# Antibody changes against a bacterial DUF4258 domain-containing protein

A tyrosine on a strand of this bacterial DUF4258 domain-containing protein meets both chains of the starting antibody Fv. Around it lie acidic residues, exposed valines and an arginine-bearing helical face. All structures and binding outcomes here are computed, and none comes from an assay.

Target: MTAKQWPAWWAWELELSPHLAKRMVDRGFTEVELRRMLEYAQGHESDVVEGRFVVAVRHAGRPWEVIVEPDGERRLLVVVTAYPVERDTP

Starting Fv: VH: EVQLLESGGGLVQPGGSLRLSCAASGFSLTIYESSWVRQAPGKGLEWVSAISDSSGSTYYADSVKGRFTISRDNSKNTLYLQMNSLRAEDTAVYYCAKPVLRYTGLGFWGQGTLVTVSS VL: DIVMTQSPDSLAVSLGERATINCKSSQSLYNSDLFENLLAWYQQKPGQPPKLLIYWADTRESGVPDRFSGSGSGTDFTLTISSLQAEDVAVYYCQQVLQYPYTFGQGTKVEIK

The predicted pose of the binder on its target:
């Protein structure tokens, strides 16, 4: 309903780590799907590592996490990793 | 700046109780699981307990199950370990710790709080 | 419980030489959702909490010198210090984080020869 206010870095070009690029094939997502996951996310939270953010997303019917680190000097959004998470069991 | 600060350790007699606290700052405790790890003097590391992120599911080592209770107060961003029916073998430095990413090892550690169980 | 066994218990290595620590698990640590082995390595110096060096068996934590590397898969893992420095004198632990309880190895003490 109400649009979420995105930070300036949300729209920056993605930079994928070499580790993530290898795992994209293994974990079954493309760069296009990664951008879409981020664009449809409900929000983000500060990560335990300073300067990084945890983005709760969905992909292929499962919950996932995408860890990002904005680089203001290069105006790039570094994607540290992305992986599926297990569903919570209340 | 990410910080974890344990408190509540001390000297207690066997059969007694203590509650440990771990105050977190710089991030929310609901990001990834939170853990207690202990180390007896001169010994190795032993995982004690964890509480999951938002669901609050709890897990324990067999050595403490039924005696220890992990909990979290999200409004105070504080992790607790209630220790009941304490035994001499529970004597250790107790650390709270957090992973750097989900499913990793523990990248953030407090300085620890000493619990001594002795008559 | 997954049993984690380190070898050797202690190791003496000359400055600038290679130190190798082995860790064996009683069952595979591979996670097929992540395509990672869920094993971590820690360094602990006297009077300090442990410091994470390696996670997912071979991924170096930020700020950890390049001389530290992790390798292995399944049940057999290795931490290598390619050129031992004086500040690397410590006890090293492996830990599995595949399933509860998240057990540690017994530790390996590294000293300068």
């Amino acid at each position: 309903m109400t649009a979420k206010q995105w930070p300036a870095w949300w729209a920056w070009e993605l930079e994928l780590s070499p580790h993530l690029a290898k795992r994209m094939v293994d974990r079954g997502f493309t760069e296009v799907e990664l951008r879409r996951m981020l664009e449809y996310a409900q929000g983000h939270e500060s990560d335990v590592v300073e300067g990084r953010f945890v983005v709760a997303v969905r992909h292929a019917g499962r919950p996932w996490e995408v860890i990002v680190e904005p680089d203001g000097e290069r105006r790039l959004l570094v994607v540290v990793t992305a992986y599926p998470v297990e569903r919570d069991t209340p | 700046e990410v910080q974890l600060l344990e408190s509540g350790g001390g000297l207690v007699q066997p059969g007694g109780s203590l509650r440990l606290s771990c105050a977190a700052s710089g991030f929310s405790l609901t990001i990834y699981e939170s853990s207690w790890v202990r180390q007896a003097p001169g010994k190795g590391l032993e995982w004690v307990s964890a509480i999951s992120d938002s669901s609050g599911s709890t897990y324990y080592a067999d050595s403490v199950k039924g005696r220890f209770t992990i909990s979290r107060d999200n409004s105070k961003n504080t992790l607790y370990l209630q220790m009941n029916s304490l035994r001499a073998e529970d004597t250790a430095v107790y650390y709270c710790a957090k992973p750097v990413l989900r499913y990793t090892g523990l990248g953030f550690w407090g300085q620890g709080t000493l619990v001594t169980v002795s008559s | 419980d997954i049993v984690m066994t380190q070898s050797p218990d202690s190791l003496a290595v000359s400055l600038g030489e290679r130190a190798t620590i082995n860790c064996k698990s009683s069952q595979s640590l591979y996670n097929s959702d992540l395509f990672e082995n869920l094993l971590a390595w820690y360094q602990q110096k006297p009077g300090q909490p442990p410091k994470l060096l390696i996670y997912w068996a071979d991924t170096r934590e930020s700020g950890v010198p390049d001389r530290f590397s992790g390798s292995g898969s399944g049940t057999d893992f290795t931490l290598t210090i390619s050129s031992l420095q004086a500040e690397d004198v410590a006890v090293y632990y492996c830990q599995q984080v595949l399933q509860y309880p998240y057990t540690f190895g017994q530790g390996t003490k590294v000293e300068i020869k």

H: and L: mark the antibody's heavy and light chains, each numbered sequentially; unprefixed residues belong to the target. Each mutant is made from and compared with the baseline, the best design so far.

## H:Asp53Arg/H:Leu101Asn/H:Tyr103Met

H:Asp53 sits near the like-charged Asp88. In CDR-H3, H:Leu101 packs against Ile67 and Thr81, while H:Tyr103 rests on Tyr83 and hydrogen-bonds to the Glu86 backbone.

Predicted affinity drops sharply, and no reliable pose emerges. Putting a polar amide against Ile67 may cost more than any relief of charge repulsion returns.

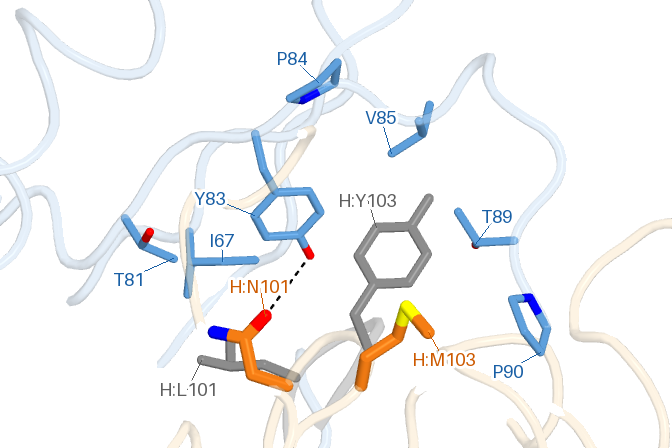
H:Leu101Asn/H:Tyr103Met near Ile67, Thr81 and Tyr83, with old side chains gray, new ones orange and target residues blue. Each close-up shows one of several predicted models, with close polar atoms joined by dashes; the text counts only contacts that most of the models share.

## H:Tyr32Asp/H:Asp53Asn/L:Asp33Val/L:Glu36Arg

H:Tyr32 hydrogen-bonds to Asp47 and packs against it and Val48; H:Asp53 neighbors Asp88. L:Asp33 pairs with Arg62, and L:Glu36 with Arg23 and Arg27, besides hydrogen-bonding to His19.

This mutant is predicted to be a much poorer binder. Its placement is uncertain, but charge is a likely cause: aspartate would face Asp47, and arginine would face two arginines.

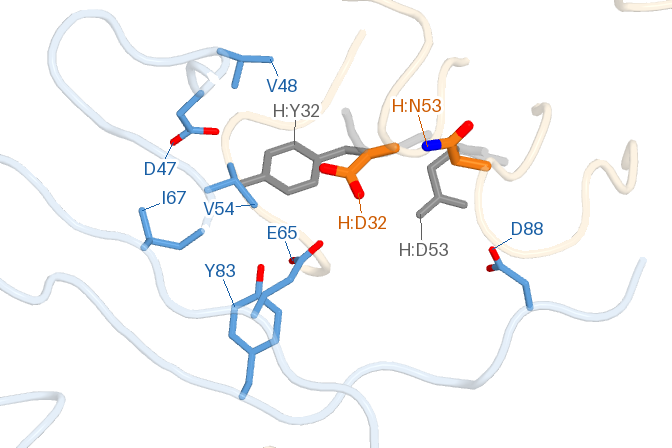
H:Tyr32Asp/H:Asp53Asn, overlaid on the baseline pose, with Asp47, Glu65 and Asp88.

## H:Phe27Tyr/H:Asp53Asn/H:Phe108Leu

Both phenylalanines cover Val48, and H:Phe108 also reaches Val49. H:Asp53 lies beside Asp88.

With these changes, binding is likely to be far poorer. The model finds no convincing arrangement, perhaps because the smaller leucine covers the valine pair less well.

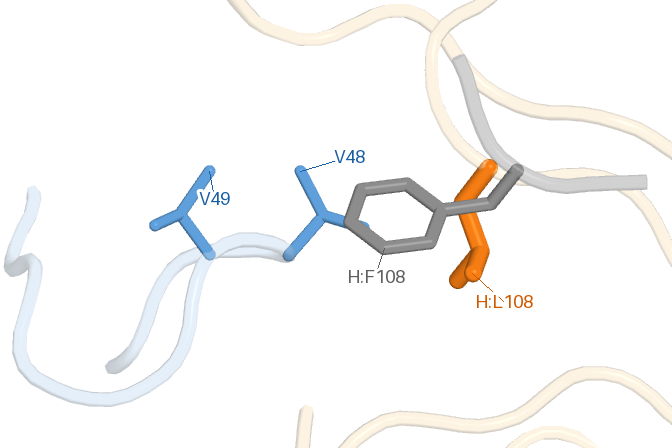
H:Phe108Leu beside Val48 and Val49.

## H:Ile31Ala/H:Leu101Val/H:Tyr103Val/L:Glu36Ser

H:Ile31 touches Glu45, H:Leu101 covers Ile67 and Thr81, and H:Tyr103 meets Tyr83 and Glu86. L:Glu36 engages His19, Arg23 and Arg27.

Computed affinity declines steeply, with no dependable pose. Every side chain shrinks, probably sacrificing packing and salt bridges together.

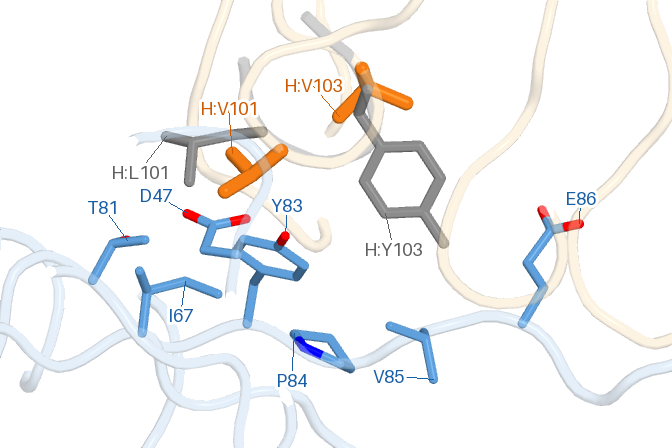
H:Leu101Val/H:Tyr103Val, overlaid on the baseline pose, with Ile67, Thr81 and Tyr83.

## H:Gly26Arg/H:Tyr32Leu/H:Tyr103Ser

H:Gly26 has no steady partner. H:Tyr32 contacts Asp47 and Val48, and H:Tyr103 contacts Tyr83 and Glu86.

The expected affinity trails the baseline's by a wide margin, and the docking is unresolved. Leucine cannot hydrogen-bond to Asp47 and serine offers little packing surface; either could contribute.

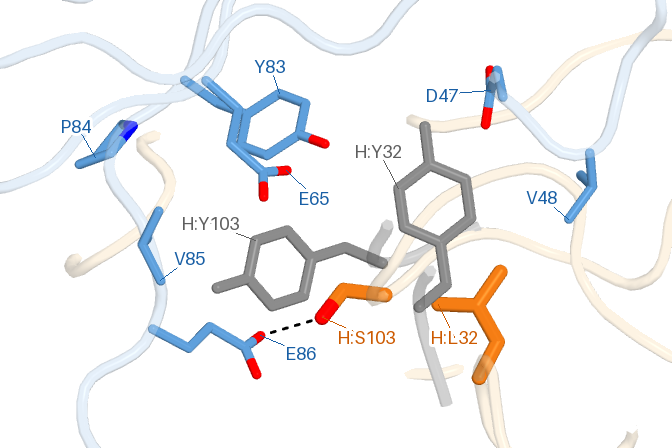
H:Tyr32Leu/H:Tyr103Ser near Asp47, Val48, Tyr83 and Glu86.

## H:Tyr32Arg/H:Pro99Ser

H:Tyr32 lies against Asp47 and Val48, while H:Pro99 only grazes Val48.

Predicted affinity stays about the same, so the starting design remains the baseline. H:Arg32 forms salt bridges with Asp47 and Glu65, hydrogen-bonds to Tyr83 and packs on Val48; H:Ser99 stays marginal. The added contacts bring no evident gain, possibly because H:Arg102 already serves Glu65.

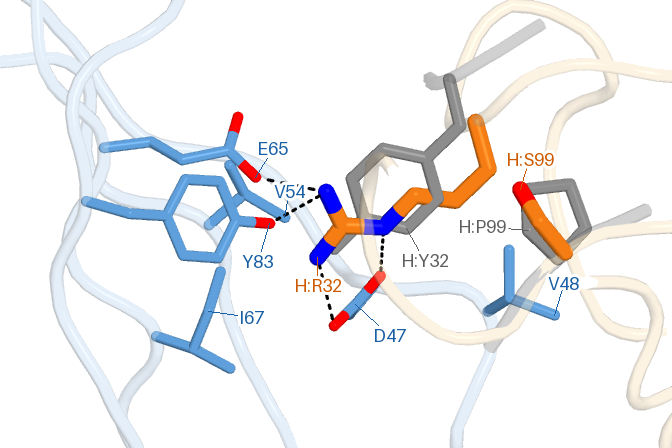
H:Tyr32Arg/H:Pro99Ser with Asp47, Val48, Glu65 and Tyr83.

## H:Phe27His/H:Tyr32Arg/H:Arg102Gln/L:Leu34Met

H:Phe27 touches Val48, and H:Tyr32 touches Asp47 and Val48. H:Arg102 pairs with Glu65, packs along Tyr83 and Val85, and bonds to Tyr83 through its backbone. The L:Leu34 backbone bonds to Arg27.

The mutant is predicted to be a better binder and becomes the baseline. H:Arg32 bridges Asp47 and Glu65 and bonds to Tyr83. H:Gln102 retains the Tyr83 contacts and adds a hydrogen bond to the Pro84 backbone. H:His27 keeps Val48, L:Met34 adds packing on Tyr83, and H:Tyr103 loses its contacts. One arginine spanning both carboxylates may suit this patch better than two crowded together, though no change is isolated.

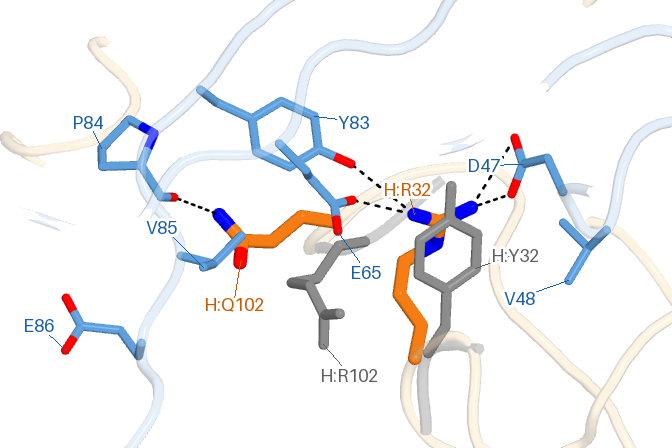
H:Tyr32Arg/H:Arg102Gln with Asp47, Glu65, Tyr83 and Pro84.

## H:His27Phe/H:Leu101Ile/H:Gln102Lys/L:Met34Leu

H:His27 rests on Val48, and H:Leu101 on Ile67 and Thr81. H:Gln102 holds Tyr83 and Pro84, while L:Met34 meets Arg27 and Tyr83.

With these changes, binding is likely to be poorer. H:Phe27 and L:Leu34 preserve their predecessors' contacts, but H:Ile101 trades Ile67 for Tyr83, H:Lys102 lacks the Pro84 bond, and H:Arg32 loses its Tyr83 bond. These losses apparently outweigh new contacts at Val49 and His19.

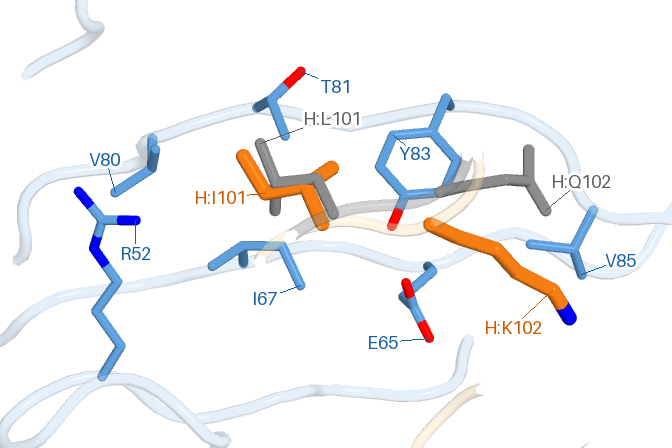
H:Leu101Ile/H:Gln102Lys near Ile67, Thr81 and Tyr83.

## H:Pro99Ser/H:Leu106Ala

Both positions are in CDR-H3. H:Pro99 brushes Val48, and H:Leu106 makes no lasting target contact.

Modelled affinity improves, and both changes are carried forward. Neither new residue gains a contact, although L:Asp58 now forms a salt bridge with Arg23. Local contacts do not explain the gain; the loop or the chain pairing may settle differently.

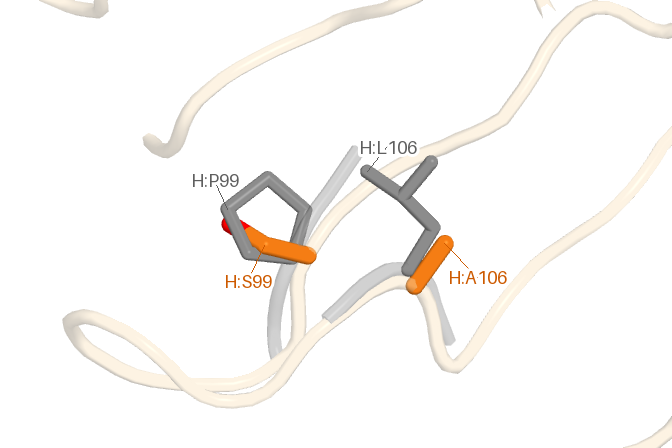
H:Pro99Ser/H:Leu106Ala, with no target residue near enough to draw.

## H:Leu101Ile/L:Asp58Tyr

H:Leu101 packs against Ile67 and Thr81, and L:Asp58 in CDR-L2 pairs with Arg23.

The predicted affinity falls far short of the baseline's. H:Ile101 touches only Tyr83, L:Tyr58 finds no steady partner, and H:Gln102 loses its Pro84 bond. Isoleucine again misses Ile67, suggesting that branching near the backbone fits poorly here, but the lost salt bridge could matter as much.

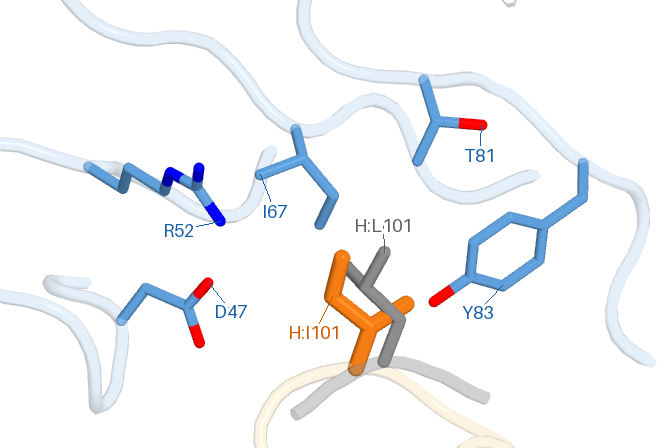
H:Leu101Ile with Ile67, Thr81 and Tyr83.

## H:His27Phe/H:Gln102Gly/L:Met34Leu

H:His27 contacts Val48, H:Gln102 contacts Tyr83 and Pro84, and L:Met34 contacts Arg27 and Tyr83.

Predicted affinity goes down sharply, leaving no trustworthy pose. Glycine is a plausible cause, since it removes the side chain lying along Tyr83 and may loosen CDR-H3, but the two reversions may contribute.

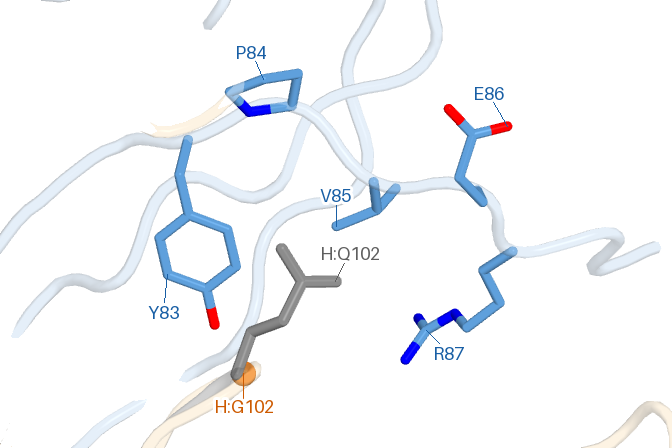
H:Gln102Gly beside Tyr83, Pro84 and Val85.

## H:His27Phe/H:Arg32Tyr/H:Gln102Arg/L:Met34Leu

These changes restore starting residues. H:His27 touches Val48; H:Arg32 engages Asp47, Val48, Glu65 and Tyr83; H:Gln102 holds Tyr83 and Pro84; and L:Met34 meets Arg27 and Tyr83.

The result is predicted to be a much poorer binder. The original contacts return, including H:Arg102 with Glu65, but the Asp47 salt bridge, the Pro84 bond and position L:34's packing on Tyr83 disappear. L:Thr59 also loses a bond to Arg23. This supports the value of the four replaced residues as a set.

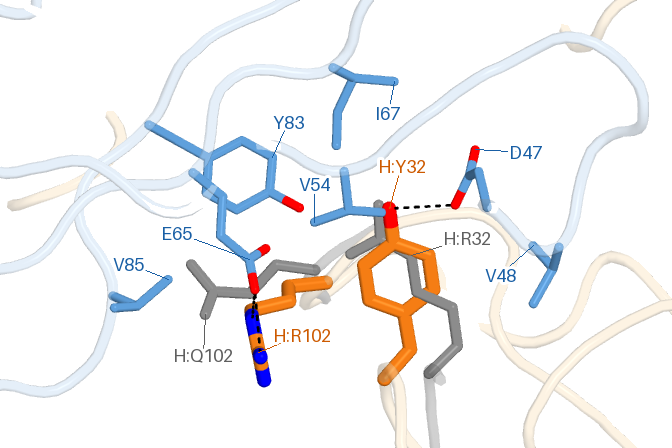
H:Arg32Tyr/H:Gln102Arg with Asp47, Glu65, Tyr83 and Val85.

## H:Ile31Trp/H:Ser54Asp/H:Leu101Ile/H:Tyr103Phe

H:Ile31 packs against Glu45 and Asp47, and H:Leu101 against Ile67 and Thr81. H:Ser54 and H:Tyr103 skim Asp88 and Glu86, respectively.

Binding is likely to be far weaker, and the complex cannot be modelled with confidence. Tryptophan's bulk, a new carboxylate near Asp88 and isoleucine's shape are all possible causes.

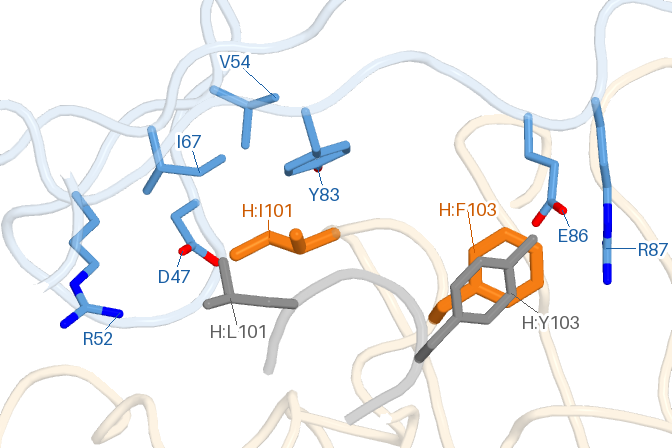
H:Leu101Ile/H:Tyr103Phe near Ile67, Tyr83 and Glu86.

## H:Arg32Ser/H:Gln102Lys/H:Tyr103Phe/L:Trp56Lys

H:Arg32 bridges Asp47 and Glu65 and, like H:Gln102, bonds to Tyr83. H:Tyr103 just reaches Glu86, while L:Trp56 packs against Arg23 and Tyr83.

Computed affinity declines heavily, with no settled pose. Serine presumably cannot span the carboxylates, and L:Lys56 would replace an aromatic surface with positive charge beside Arg23.

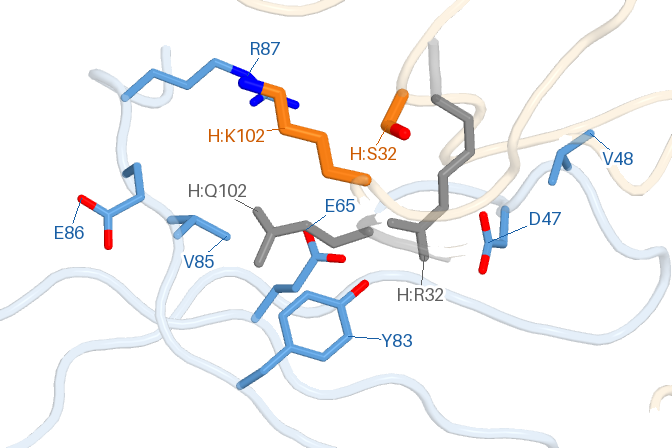
H:Arg32Ser/H:Gln102Lys, overlaid on the baseline pose, with Asp47, Glu65 and Tyr83.

## L:Phe35Tyr/L:Thr59Val/L:Val97Thr

L:Phe35 packs against Asp26 and Arg27, L:Thr59 hydrogen-bonds to Arg23, and L:Val97 has no steady target contact.

The predicted affinity exceeds the baseline's, and the changes are kept. L:Tyr35 preserves the packing, hydrogen-bonds to the Asp26 backbone and bonds to Arg23 through its own backbone. L:Val59 exchanges the Arg23 bond for packing on His19, while L:Thr97 makes no steady contact. A closer fit to the helical face may explain the gain.

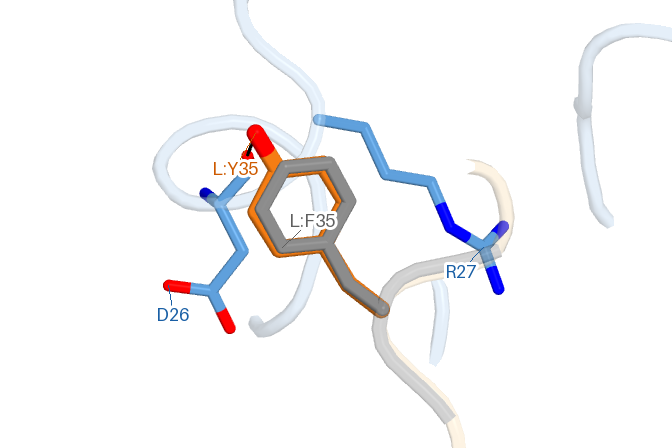
L:Phe35Tyr beside Asp26 and Arg27.

## The resulting design

This last mutant is the best overall, with a confidently modelled interface and far better predicted binding than the start. It carries H:Phe27His/H:Tyr32Arg/H:Pro99Ser/H:Arg102Gln/H:Leu106Ala and L:Leu34Met/L:Phe35Tyr/L:Thr59Val/L:Val97Thr.

Final Fv: VH: EVQLLESGGGLVQPGGSLRLSCAASGHSLTIRESSWVRQAPGKGLEWVSAISDSSGSTYYADSVKGRFTISRDNSKNTLYLQMNSLRAEDTAVYYCAKSVLQYTGAGFWGQGTLVTVSS VL: DIVMTQSPDSLAVSLGERATINCKSSQSLYNSDMYENLLAWYQQKPGQPPKLLIYWADVRESGVPDRFSGSGSGTDFTLTISSLQAEDVAVYYCQQTLQYPYTFGQGTKVEIK

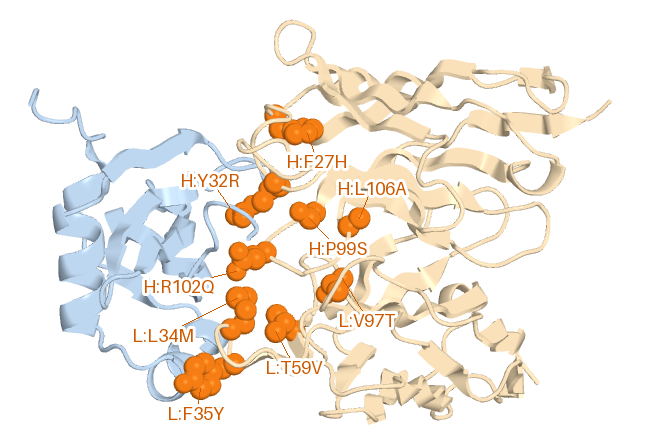
The final complex, with the target pale blue, the antibody pale orange and side chains that differ from the start as orange spheres.

## What this target wants

The predictions favor surrounding Tyr83 from both chains, with H:Arg32, H:Gln102, L:Met34 and L:Trp56. They favor an arginine at H:32 spanning Asp47 and Glu65, paired with a neutral amide at H:102 that reaches the Pro84 backbone. The nonpolar patches are best covered by H:Leu101 on Ile67 and Thr81, H:Phe108 on Val48 and Val49, and H:Val2 and H:His27 on Val48.

On the light chain, the models favor carboxylates facing arginines: L:Asp33 at Arg62, L:Glu36 at Arg23 and Arg27, and L:Asp58 at Arg23. L:Tyr35 supplies a ring and a hydrogen bond at Asp26, and L:Val59 a small nonpolar contact at His19. Small residues at H:99 and H:106 appear to help indirectly.

The predictions argue against placing like charges opposite Asp47 or the helical arginines, removing the light-chain carboxylates, stripping the side chain from H:102, or replacing H:Leu101, even with isoleucine. Because the changes come in groups, these preferences are firmer for combinations than for any single residue.